# A minibinder against a probable glycine cleavage system H protein

A tryptophan sits in a loop of the target, with a lysine on one side and a strand beginning on the other. That strand starts with threonine, glycine and proline, and the surrounding surface mixes nonpolar and charged side chains. The target is a probable glycine cleavage system H protein from the TACK group, and the sequence shown may be a single domain of it.

Target sequence: MVKVDKYELPDDFYYWGRNPDGSIRGRTWAKLEPDGRVRVGLTDRGQDMAGKILFIRLRPKGSAVEQGKPIGTIETAKWTGPIESPVSGTIDEVNEEIKRKPGLVNEDPYGKGWMVVIKPSKLDEDLKSLLHGEAAVKWLEEDLAKK

The starting design is a helical minibinder of 94 residues: EDEEENEEREEEEYEFLRRLRRFARRILNGEFDEEDLLFFGSKDAAVEFLQDEVEELRNISHRRVRRVYEELKEILERGDFDLEAAERRRRRRR

This is the structural model for those sequences.
């Protein structure tokens, strides 16, 4: 677990958060699970930027998603926006608890705040565009500097 | 049962579309602020998100849900938002 300012960032996760033009978006995490599936959620920075989450819509099990496209949406007092997938694949599990208790995303973004589990379709290719290790730390530092 | 589940899905789709419609109207009215920009990266990305959702939901058949869907689609098809025109003019001057 690395910490930048007040924000926690797990060392072993991959992060979706940079457009091809270099702009920052997404702020989702991917955890590679031992069974070959990928667990997905919103980062600590992402939940803090969103504010208190009032409503979450997640695409159902069986939905096909592409890297960078929505697995669902969140609504706060400020806006409605997408939760962008870090990998391409098919949604295999959906966290029903956060639909009932959206605040778990705010309270425990890397644990109980997980959102979906995906069966990846082109993981090796997707990983090339994801951030991890030092690159993820630098990405979060850049995100914080833009304030 | 199945009937209750279908009613819940319909209600969720209805409310989701109403939220998307509200967001789309906010963008149309020029209410895309610095936090929206930081989150989406650009107004074009936010519009793309809305267009993608409209395409995903194109097969909705229930009348009241379909009505909100058509309204959202109409907002996006008016795609000559004053803000987008201003942004296109700004881009051309680069």
């Amino acid at each position: 677990m690395v910490k930048v300012d007040k924000y926690e960032l797990p060392d072993d996760f991959y992060y979706w958060g940079r457009n091809p033009d270099g702009s920052i978006r997404g702020r989702t995490w991917a955890k590679l699970e031992p069974d070959g599936r990928v667990r997905v959620g919103l980062t600590d920075r992402g939940q803090d930027m969103a504010g208190k989450i009032l409503f979450i819509r997640l695409r159902p099990k069986g939905s096909a998603v592409e890297q960078g496209k929505p697995i669902g949406t969140i609504e706060t007092a400020k806006w409605t926006g997408p939760i962008e997938s870090p990998v391409s694949g098919t949604i295999d599990e959906v966290n029903e608890e956060i639909k009932r208790k959206p605040g778990l995303v705010n309270e425990d973004p890397y644990g109980k705040g997980w959102m979906v589990v995906i069966k990846p379709s082109k993981l090796d290719e997707d990983l090339k565009s994801l951030l991890h290790g030092e690159a993820a730390v630098k990405w979060l530092e850049e995100d914080l500097a833009k304030k | 049962e199945d009937e209750e589940e279908n009613e819940e899905r319909e209600e969720e789709e209805y409310e989701f579309l109403r939220r998307l419609r509200r967001f789309a109207r906010r963008i149309l009215n020029g209410e895309f602020d610095e936090e929206d920009l930081l989150f989406f990266g650009s107004k074009d990305a936010a519009v793309e998100f809305l267009q993608d959702e409209v395409e995903e939901l194109r097969n909705i058949s229930h009348r009241r849900v379909r009505r909100v869907y058509e309204e959202l689609k109409e907002i996006l098809e008016r795609g000559d938002f004053d803000l987008e025109a201003a942004e296109r003019r700004r881009r051309r001057r680069r």

The loop tryptophan is target W79. All structures and binding outcomes here are computed predictions, and none comes from an assay. Each candidate makes substitutions in the best binder so far, called the reference, and is compared with it.

## Helices 1 and 2 and the target surface

The first candidate changes L to A at position 38 and F to W at position 39, both in binder helix 2. The starting design has no reliably modelled pose, so the old residues have no contacts to describe. The predicted interface after these substitutions is more stable, and the candidate becomes the reference.

Binder W39 lies against target L42, A50, I74 and W79, while the backbone of binder A38 hydrogen-bonds to target R27. A broad indole ring plausibly suits this nonpolar patch, although the two substitutions arrive together and neither can take sole credit.

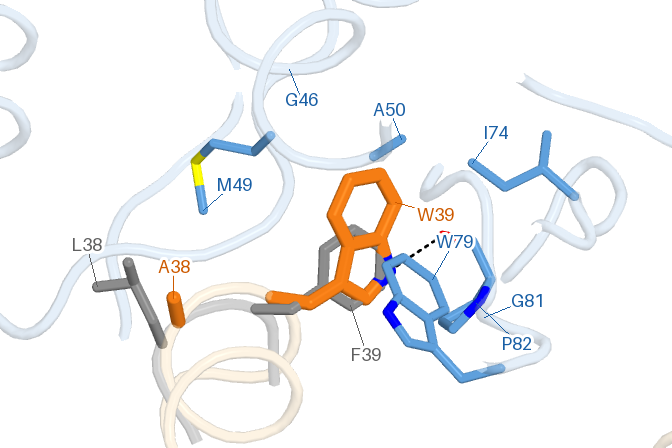
F to W at position 39 and L to A at position 38 near target A50, I74 and W79, with old side chains gray, new ones orange and target residues blue. The close-ups each come from a single predicted structure, whose polar contacts are dashed; only those that persist from model to model count as bonds in the text.

In helix 1, the next candidate changes F to S at position 16 and R to V at position 19. Binder F16 rests against target R57 and T73, and binder R19 forms a salt bridge with target E75. In this binder, the pair is predicted to reduce binding, so the reference stays.

The candidate cannot be placed on the target with confidence. Removing an aromatic surface and a complementary charge could each contribute.

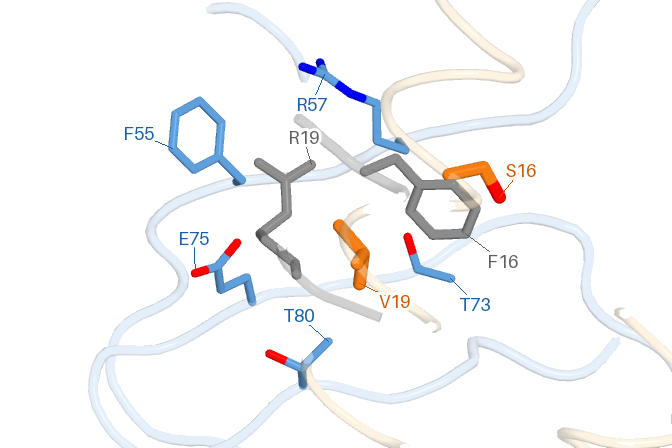
R to V at position 19 and F to S at position 16, with target F55, R57, T73 and E75.

Back in helix 2, a candidate changes E to M at position 35 and A to W at position 38. Binder E35 pairs with the charge of target K78, and binder A38 has its backbone bond to target R27. Given these substitutions, the model expects binding that is about the same, and they are not carried forward.

Binder M35 meets target M49. Binder W38 spreads across target R25, R27, R45, G46 and M49 and hydrogen-bonds to target D143. Salt bridges to target K78 and K69 disappear, which may offset the gains. A larger contact surface does not necessarily make a better design.

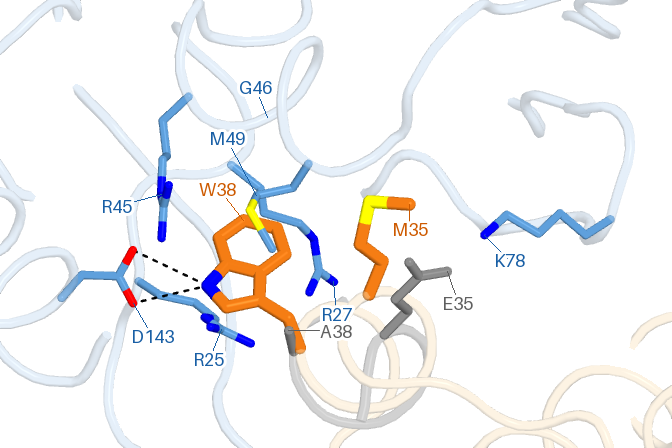
A to W at position 38 and E to M at position 35, with target R25, R27, M49, K78 and D143.

Another candidate changes F to E at position 16 and W to R at position 39. The first ring lies on target R57 and T73, and the second on the patch around target I74. The predicted effect on binding is strongly unfavorable, and the reference is kept.

No dependable pose emerges. Arginine at 39 would bring a charge into nonpolar surroundings, a likely cost, but the loss of binder F16 may matter too.

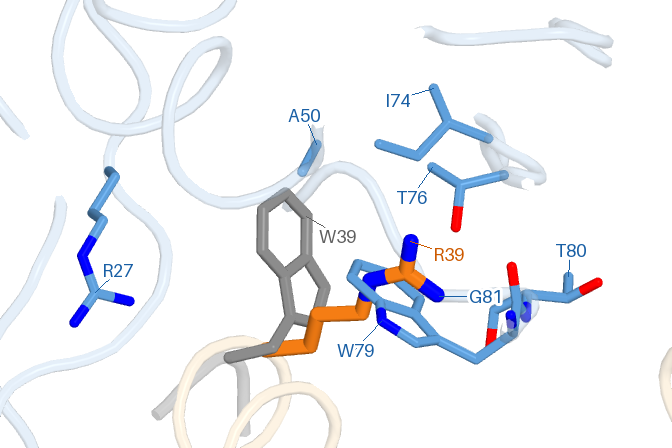
W to R at position 39, with the variant laid onto the earlier design's pose near target A50, I74 and W79.

Next come A to I at position 38 and F to Y at position 40. Binder A38 bonds through its backbone to target R27, and binder F40 touches target P82. Against this candidate, the reference is expected to remain the better binder.

Again the pose is uncertain. Bulk alone at 38 is a poor explanation, since tryptophan is tolerated there alongside binder M35. Isoleucine's branching near the backbone or tyrosine's added hydroxyl may fit badly.

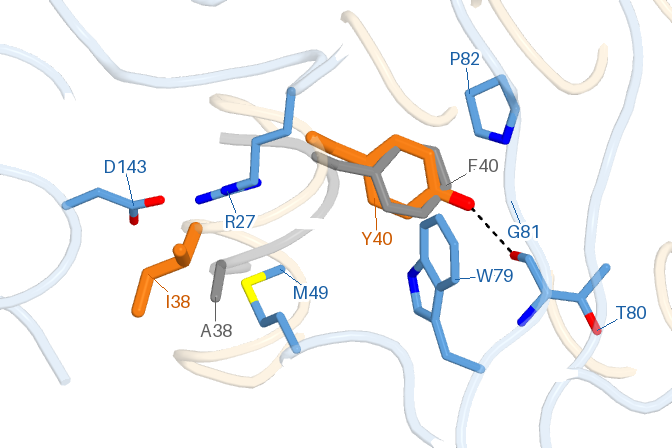
F to Y at position 40 and A to I at position 38, with target R27, M49, W79 and P82.

## Helix 1 and the binder's far end

The change of F to S at position 16 returns, now with R to A at position 93 in helix 5. Binder F16 contacts target R57 and T73, whereas binder R93 has no lasting partner on the target. The modelled interface is less stable, and neither substitution is kept.

Binder S16 hydrogen-bonds to target E75, and binder E53 gains a salt bridge to target R57. Because position 93 still makes no steady contact, the likelier reading is that these polar interactions fail to replace the ring at 16.

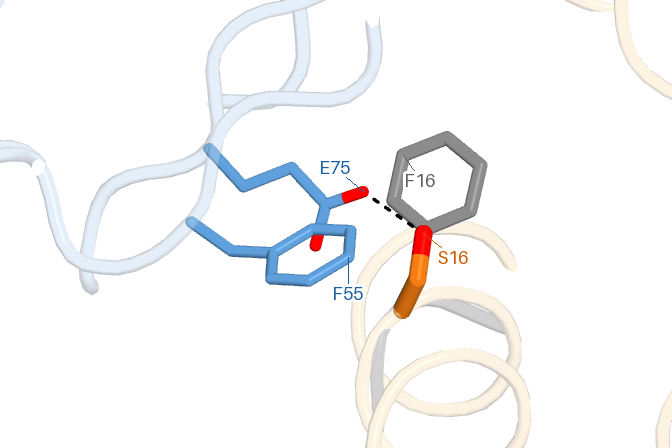
F to S at position 16, with the old binder laid onto the new pose near target F55 and E75.

The following candidate changes R to V at position 22 and R to L at position 93. Of the two old arginines, only binder R22 engages the target, through a salt bridge to E75. The pair leaves predicted binding essentially unaltered, and the reference stands.

Neither new residue holds a target contact. The bridge from position 22 therefore looks dispensable here, perhaps because binder R19 also pairs with target E75.

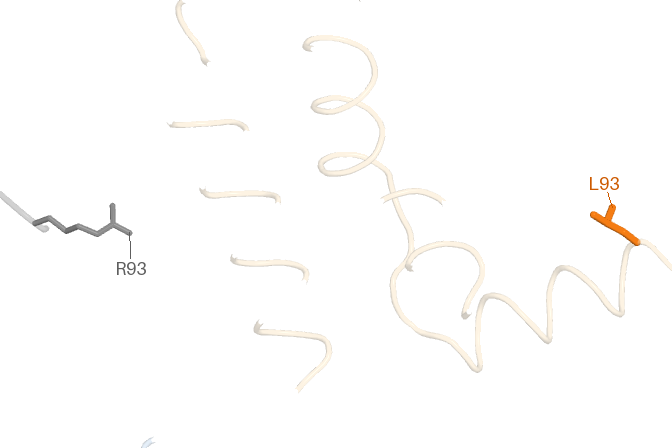
R to L at position 93, with the old binder laid onto the new pose and no target residue close enough to draw.

## The tryptophan loop and the edges of the interface

A single substitution in helix 2 changes D to A at position 36, where the aspartate only grazes target W79. Given this substitution, the model expects greatly improved binding, and the candidate becomes the reference.

Binder A36 now sits against target W79. Nearby, binder F23 gains contact with target T80, and binder R26 hydrogen-bonds to the backbone of target K78. Alanine favors helices and removes a carboxylate that is costly to shield from water, so it plausibly lets the loop settle closer. The predicted gain comes despite lost salt bridges to target K78 and K69.

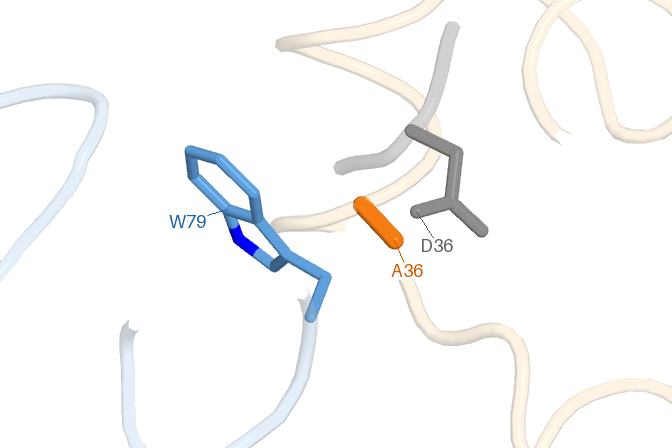
D to A at position 36, beside target W79.

The next candidate changes E to Q at position 15 and E to S at position 35. Binder E15, in helix 1, has no steady target contact, and binder E35 now only brushes target K78 and W79. The computed effect on binding is favorable, and both substitutions enter the reference.

Binder S35 hydrogen-bonds to target W79, while binder Q15 remains unengaged. Binder E12 also gains a salt bridge with target R57. A short polar side chain seems to suit the loop's edge, but removing the charge at 15 could help as well.

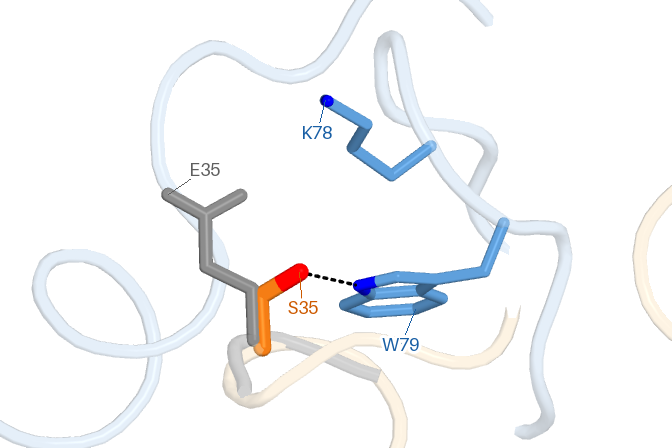
E to S at position 35, with target K78 and W79.

In helix 1, a candidate changes R to Q at position 9 and I to V at position 27. Neither old residue touches the target consistently. The reference is predicted to be the better binder and is retained.

The new residues make no steady contact either, so direct contacts do not explain the result. Elsewhere, binder E12 and R26 lose close packing, and binder F40 trades target W79 for T80, which may reflect a small shift in how the helices sit.

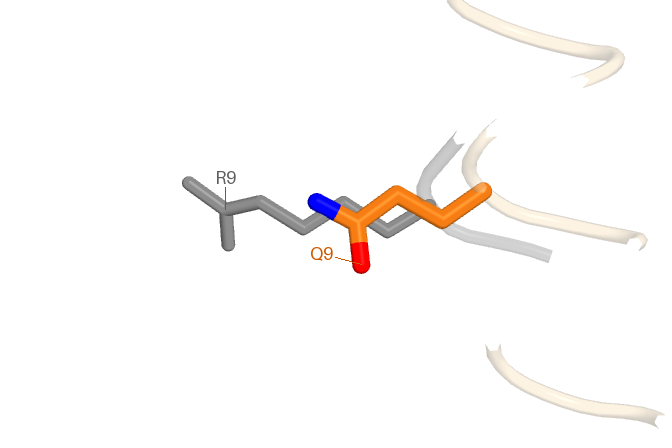
R to Q at position 9, with no target residue close enough to draw.

## The aromatic residues along the T80 strand

The next pair is A to F at position 36 and F to I at position 49. Binder A36 adjoins target W79, and binder F49, in helix 3, covers target T73, T80, G81 and P82. The predicted interface is far less stable, so the reference stays.

The model finds no trustworthy placement. Phenylalanine may crowd the loop, and isoleucine may cover the strand less well than a flat ring, but this candidate cannot separate those effects.

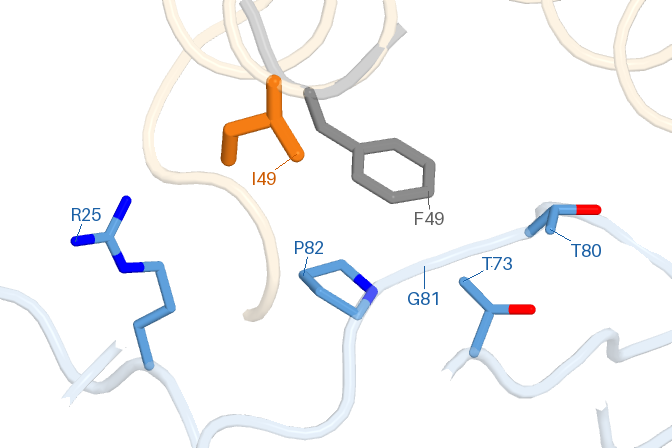
F to I at position 49, with the variant laid onto the earlier design's pose near target T73, T80, G81 and P82.

A lone substitution in helix 1 changes F to L at position 23, whose ring contacts target W79 and T80. In this binder, it reduces predicted binding and is set aside.

Binder L23 scarcely reaches target T80. Binder L20 also loses target T80, binder F40 loses target W79, and new salt bridges elsewhere do not compensate. Since leucine is also nonpolar, the ring's shape and reach probably matter here.

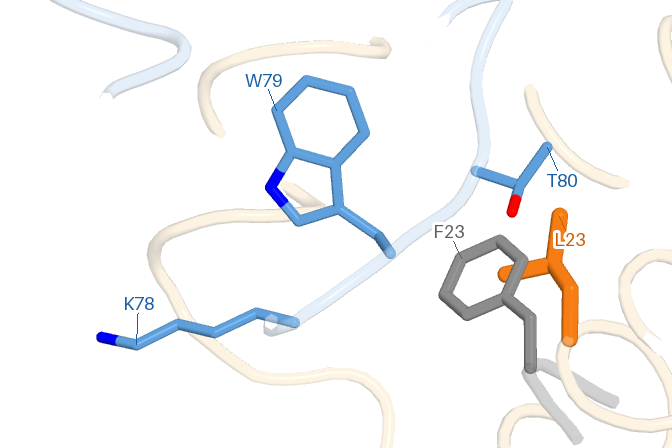
F to L at position 23, with target K78, W79 and T80.

Another candidate changes R to D at position 26 and F to N at position 49. Binder R26 lies along target K78 and bonds to its backbone, while binder F49 spans target T73 and T80 through P82. The model expects sharply diminished binding, and the reference is unchanged.

Binder D26 makes no lasting contact, and binder N49 retains only target P82. Aspartate is short and lacks arginine's hydrogen-bond donors, while asparagine offers little nonpolar surface. Both replacements of binder F49 accompany large predicted losses, which suggests the ring matters, though neither is tested alone.

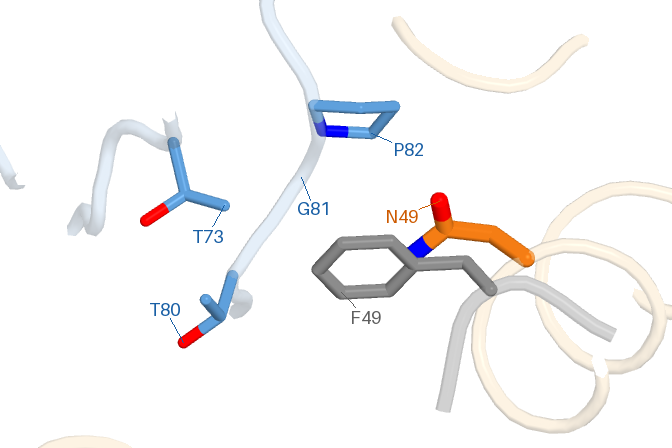
F to N at position 49, with target T73, T80, G81 and P82.

Then come F to H at position 23 and A to L at position 36. Both old residues touch target W79, and the phenylalanine also touches target T80. The computed effect on binding is strongly unfavorable, and neither change is adopted.

Binder H23 contacts target K78 through T80 and forms hydrogen bonds there, and binder L36 still meets target W79. However, binder R26 loses its bond to the loop backbone, and binder R22 loses its salt bridge. Histidine's new bonds may not repay the cost of burying a polar ring. Leucine may also hold the loop away, consistent with the earlier phenylalanine at 36.

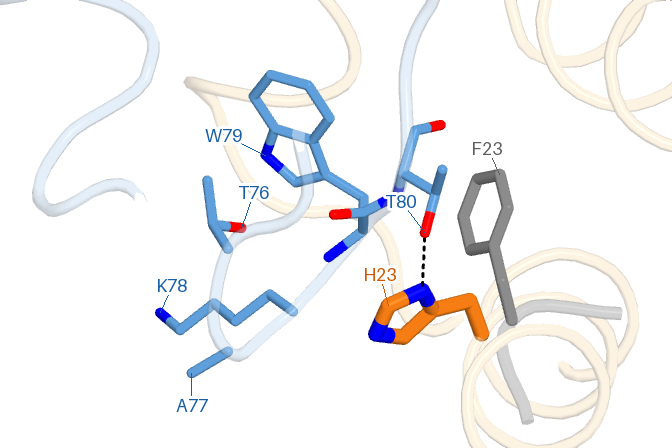
F to H at position 23, with target T76, A77, K78, W79 and T80.

## The polar rim

In helix 1, a candidate changes E to Q at position 12 and R to M at position 22. The old residues form salt bridges with target R57 and E75, respectively. The reference is expected to bind better than this candidate and remains in place.

Neither new side chain keeps a steady target contact. Since valine at 22 is tolerated in an earlier reference, the lost charge at 12 is the likelier cause, though it is not isolated.

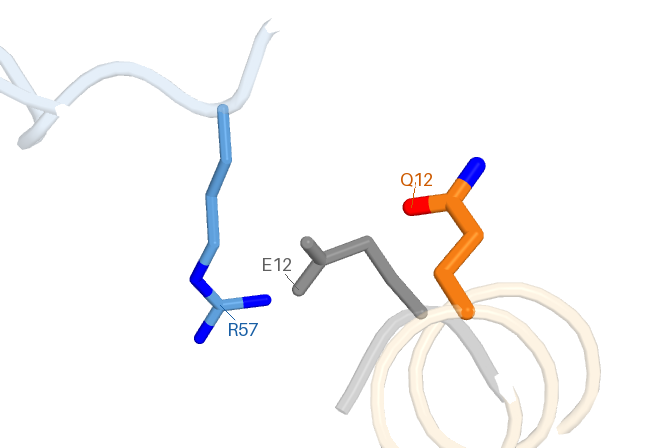
E to Q at position 12, beside target R57.

In helix 2, the next candidate changes S to E at position 35 and A to G at position 38. Binder S35 hydrogen-bonds to target W79, and the backbone of binder A38 to target R27. The modelled interface is less stable, so the reference holds.

Binder E35 only skims target K78 and W79, while binder G38 preserves the backbone bond. Binder W39 loses target I83, and binder F40 loses target W79. The missing serine bond and glycine's tendency to loosen a helix are both plausible causes.

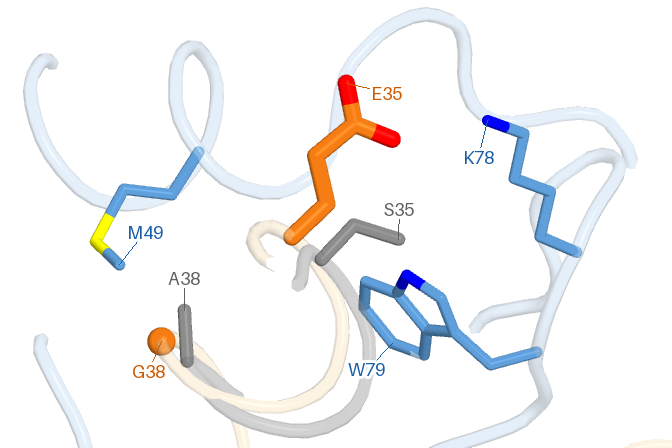
A to G at position 38 and S to E at position 35, with target M49, K78 and W79.

In helix 3, a candidate changes D to E at position 44, which has no persistent target contact. The substitution does not appreciably alter predicted binding and is not carried forward.

Binder E44 is likewise unengaged, so a slightly longer side chain with the same charge presumably makes little difference.

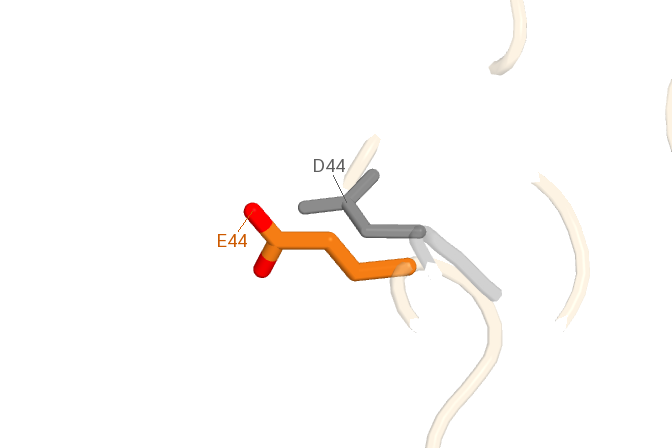
D to E at position 44, with no target residue close enough to draw.

## The whole interface

The best design overall is the reference established by the substitutions at 15 and 35. It carries Q15, S35, A36, A38 and W39, has a confidently modelled interface, and is predicted to bind far better than the start.

Final sequence: EDEEENEEREEEEYQFLRRLRRFARRILNGEFDESALAWFGSKDAAVEFLQDEVEELRNISHRRVRRVYEELKEILERGDFDLEAAERRRRRRR

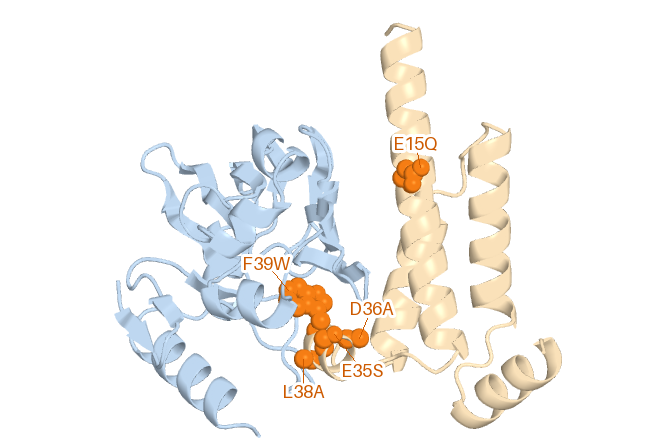
The whole final complex, with the target pale blue, the binder pale orange and side chains that differ from the start as orange spheres.

The predictions favor an aromatic core around target W79 and the strand that follows it. Binder W39 covers the nonpolar patch of target L42, A50, I74 and I83, while binder F23, F40 and F49 line the stretch from target W79 to P82. Beside the loop, they favor a small nonpolar residue at binder position 36 and a short hydrogen-bonding one at 35. The evidence is cleanest for binder A36 and F23, where single substitutions isolate the effect. Alanine serves at 38, where the contact is through the backbone.

Around this core, the favored binder keeps F16 against target R57 and T73, an acid at 12 for target R57, and arginines at 19 and 26 for target E75 and the K78 backbone. The salt bridge from position 22 appears less important. The predictions argue against aspartate at 36 and leucine at 23. More tentatively, since these come from paired substitutions, they argue against bulk at 36, charge at 39, glycine or isoleucine at 38, and giving up the rings at 16 and 49.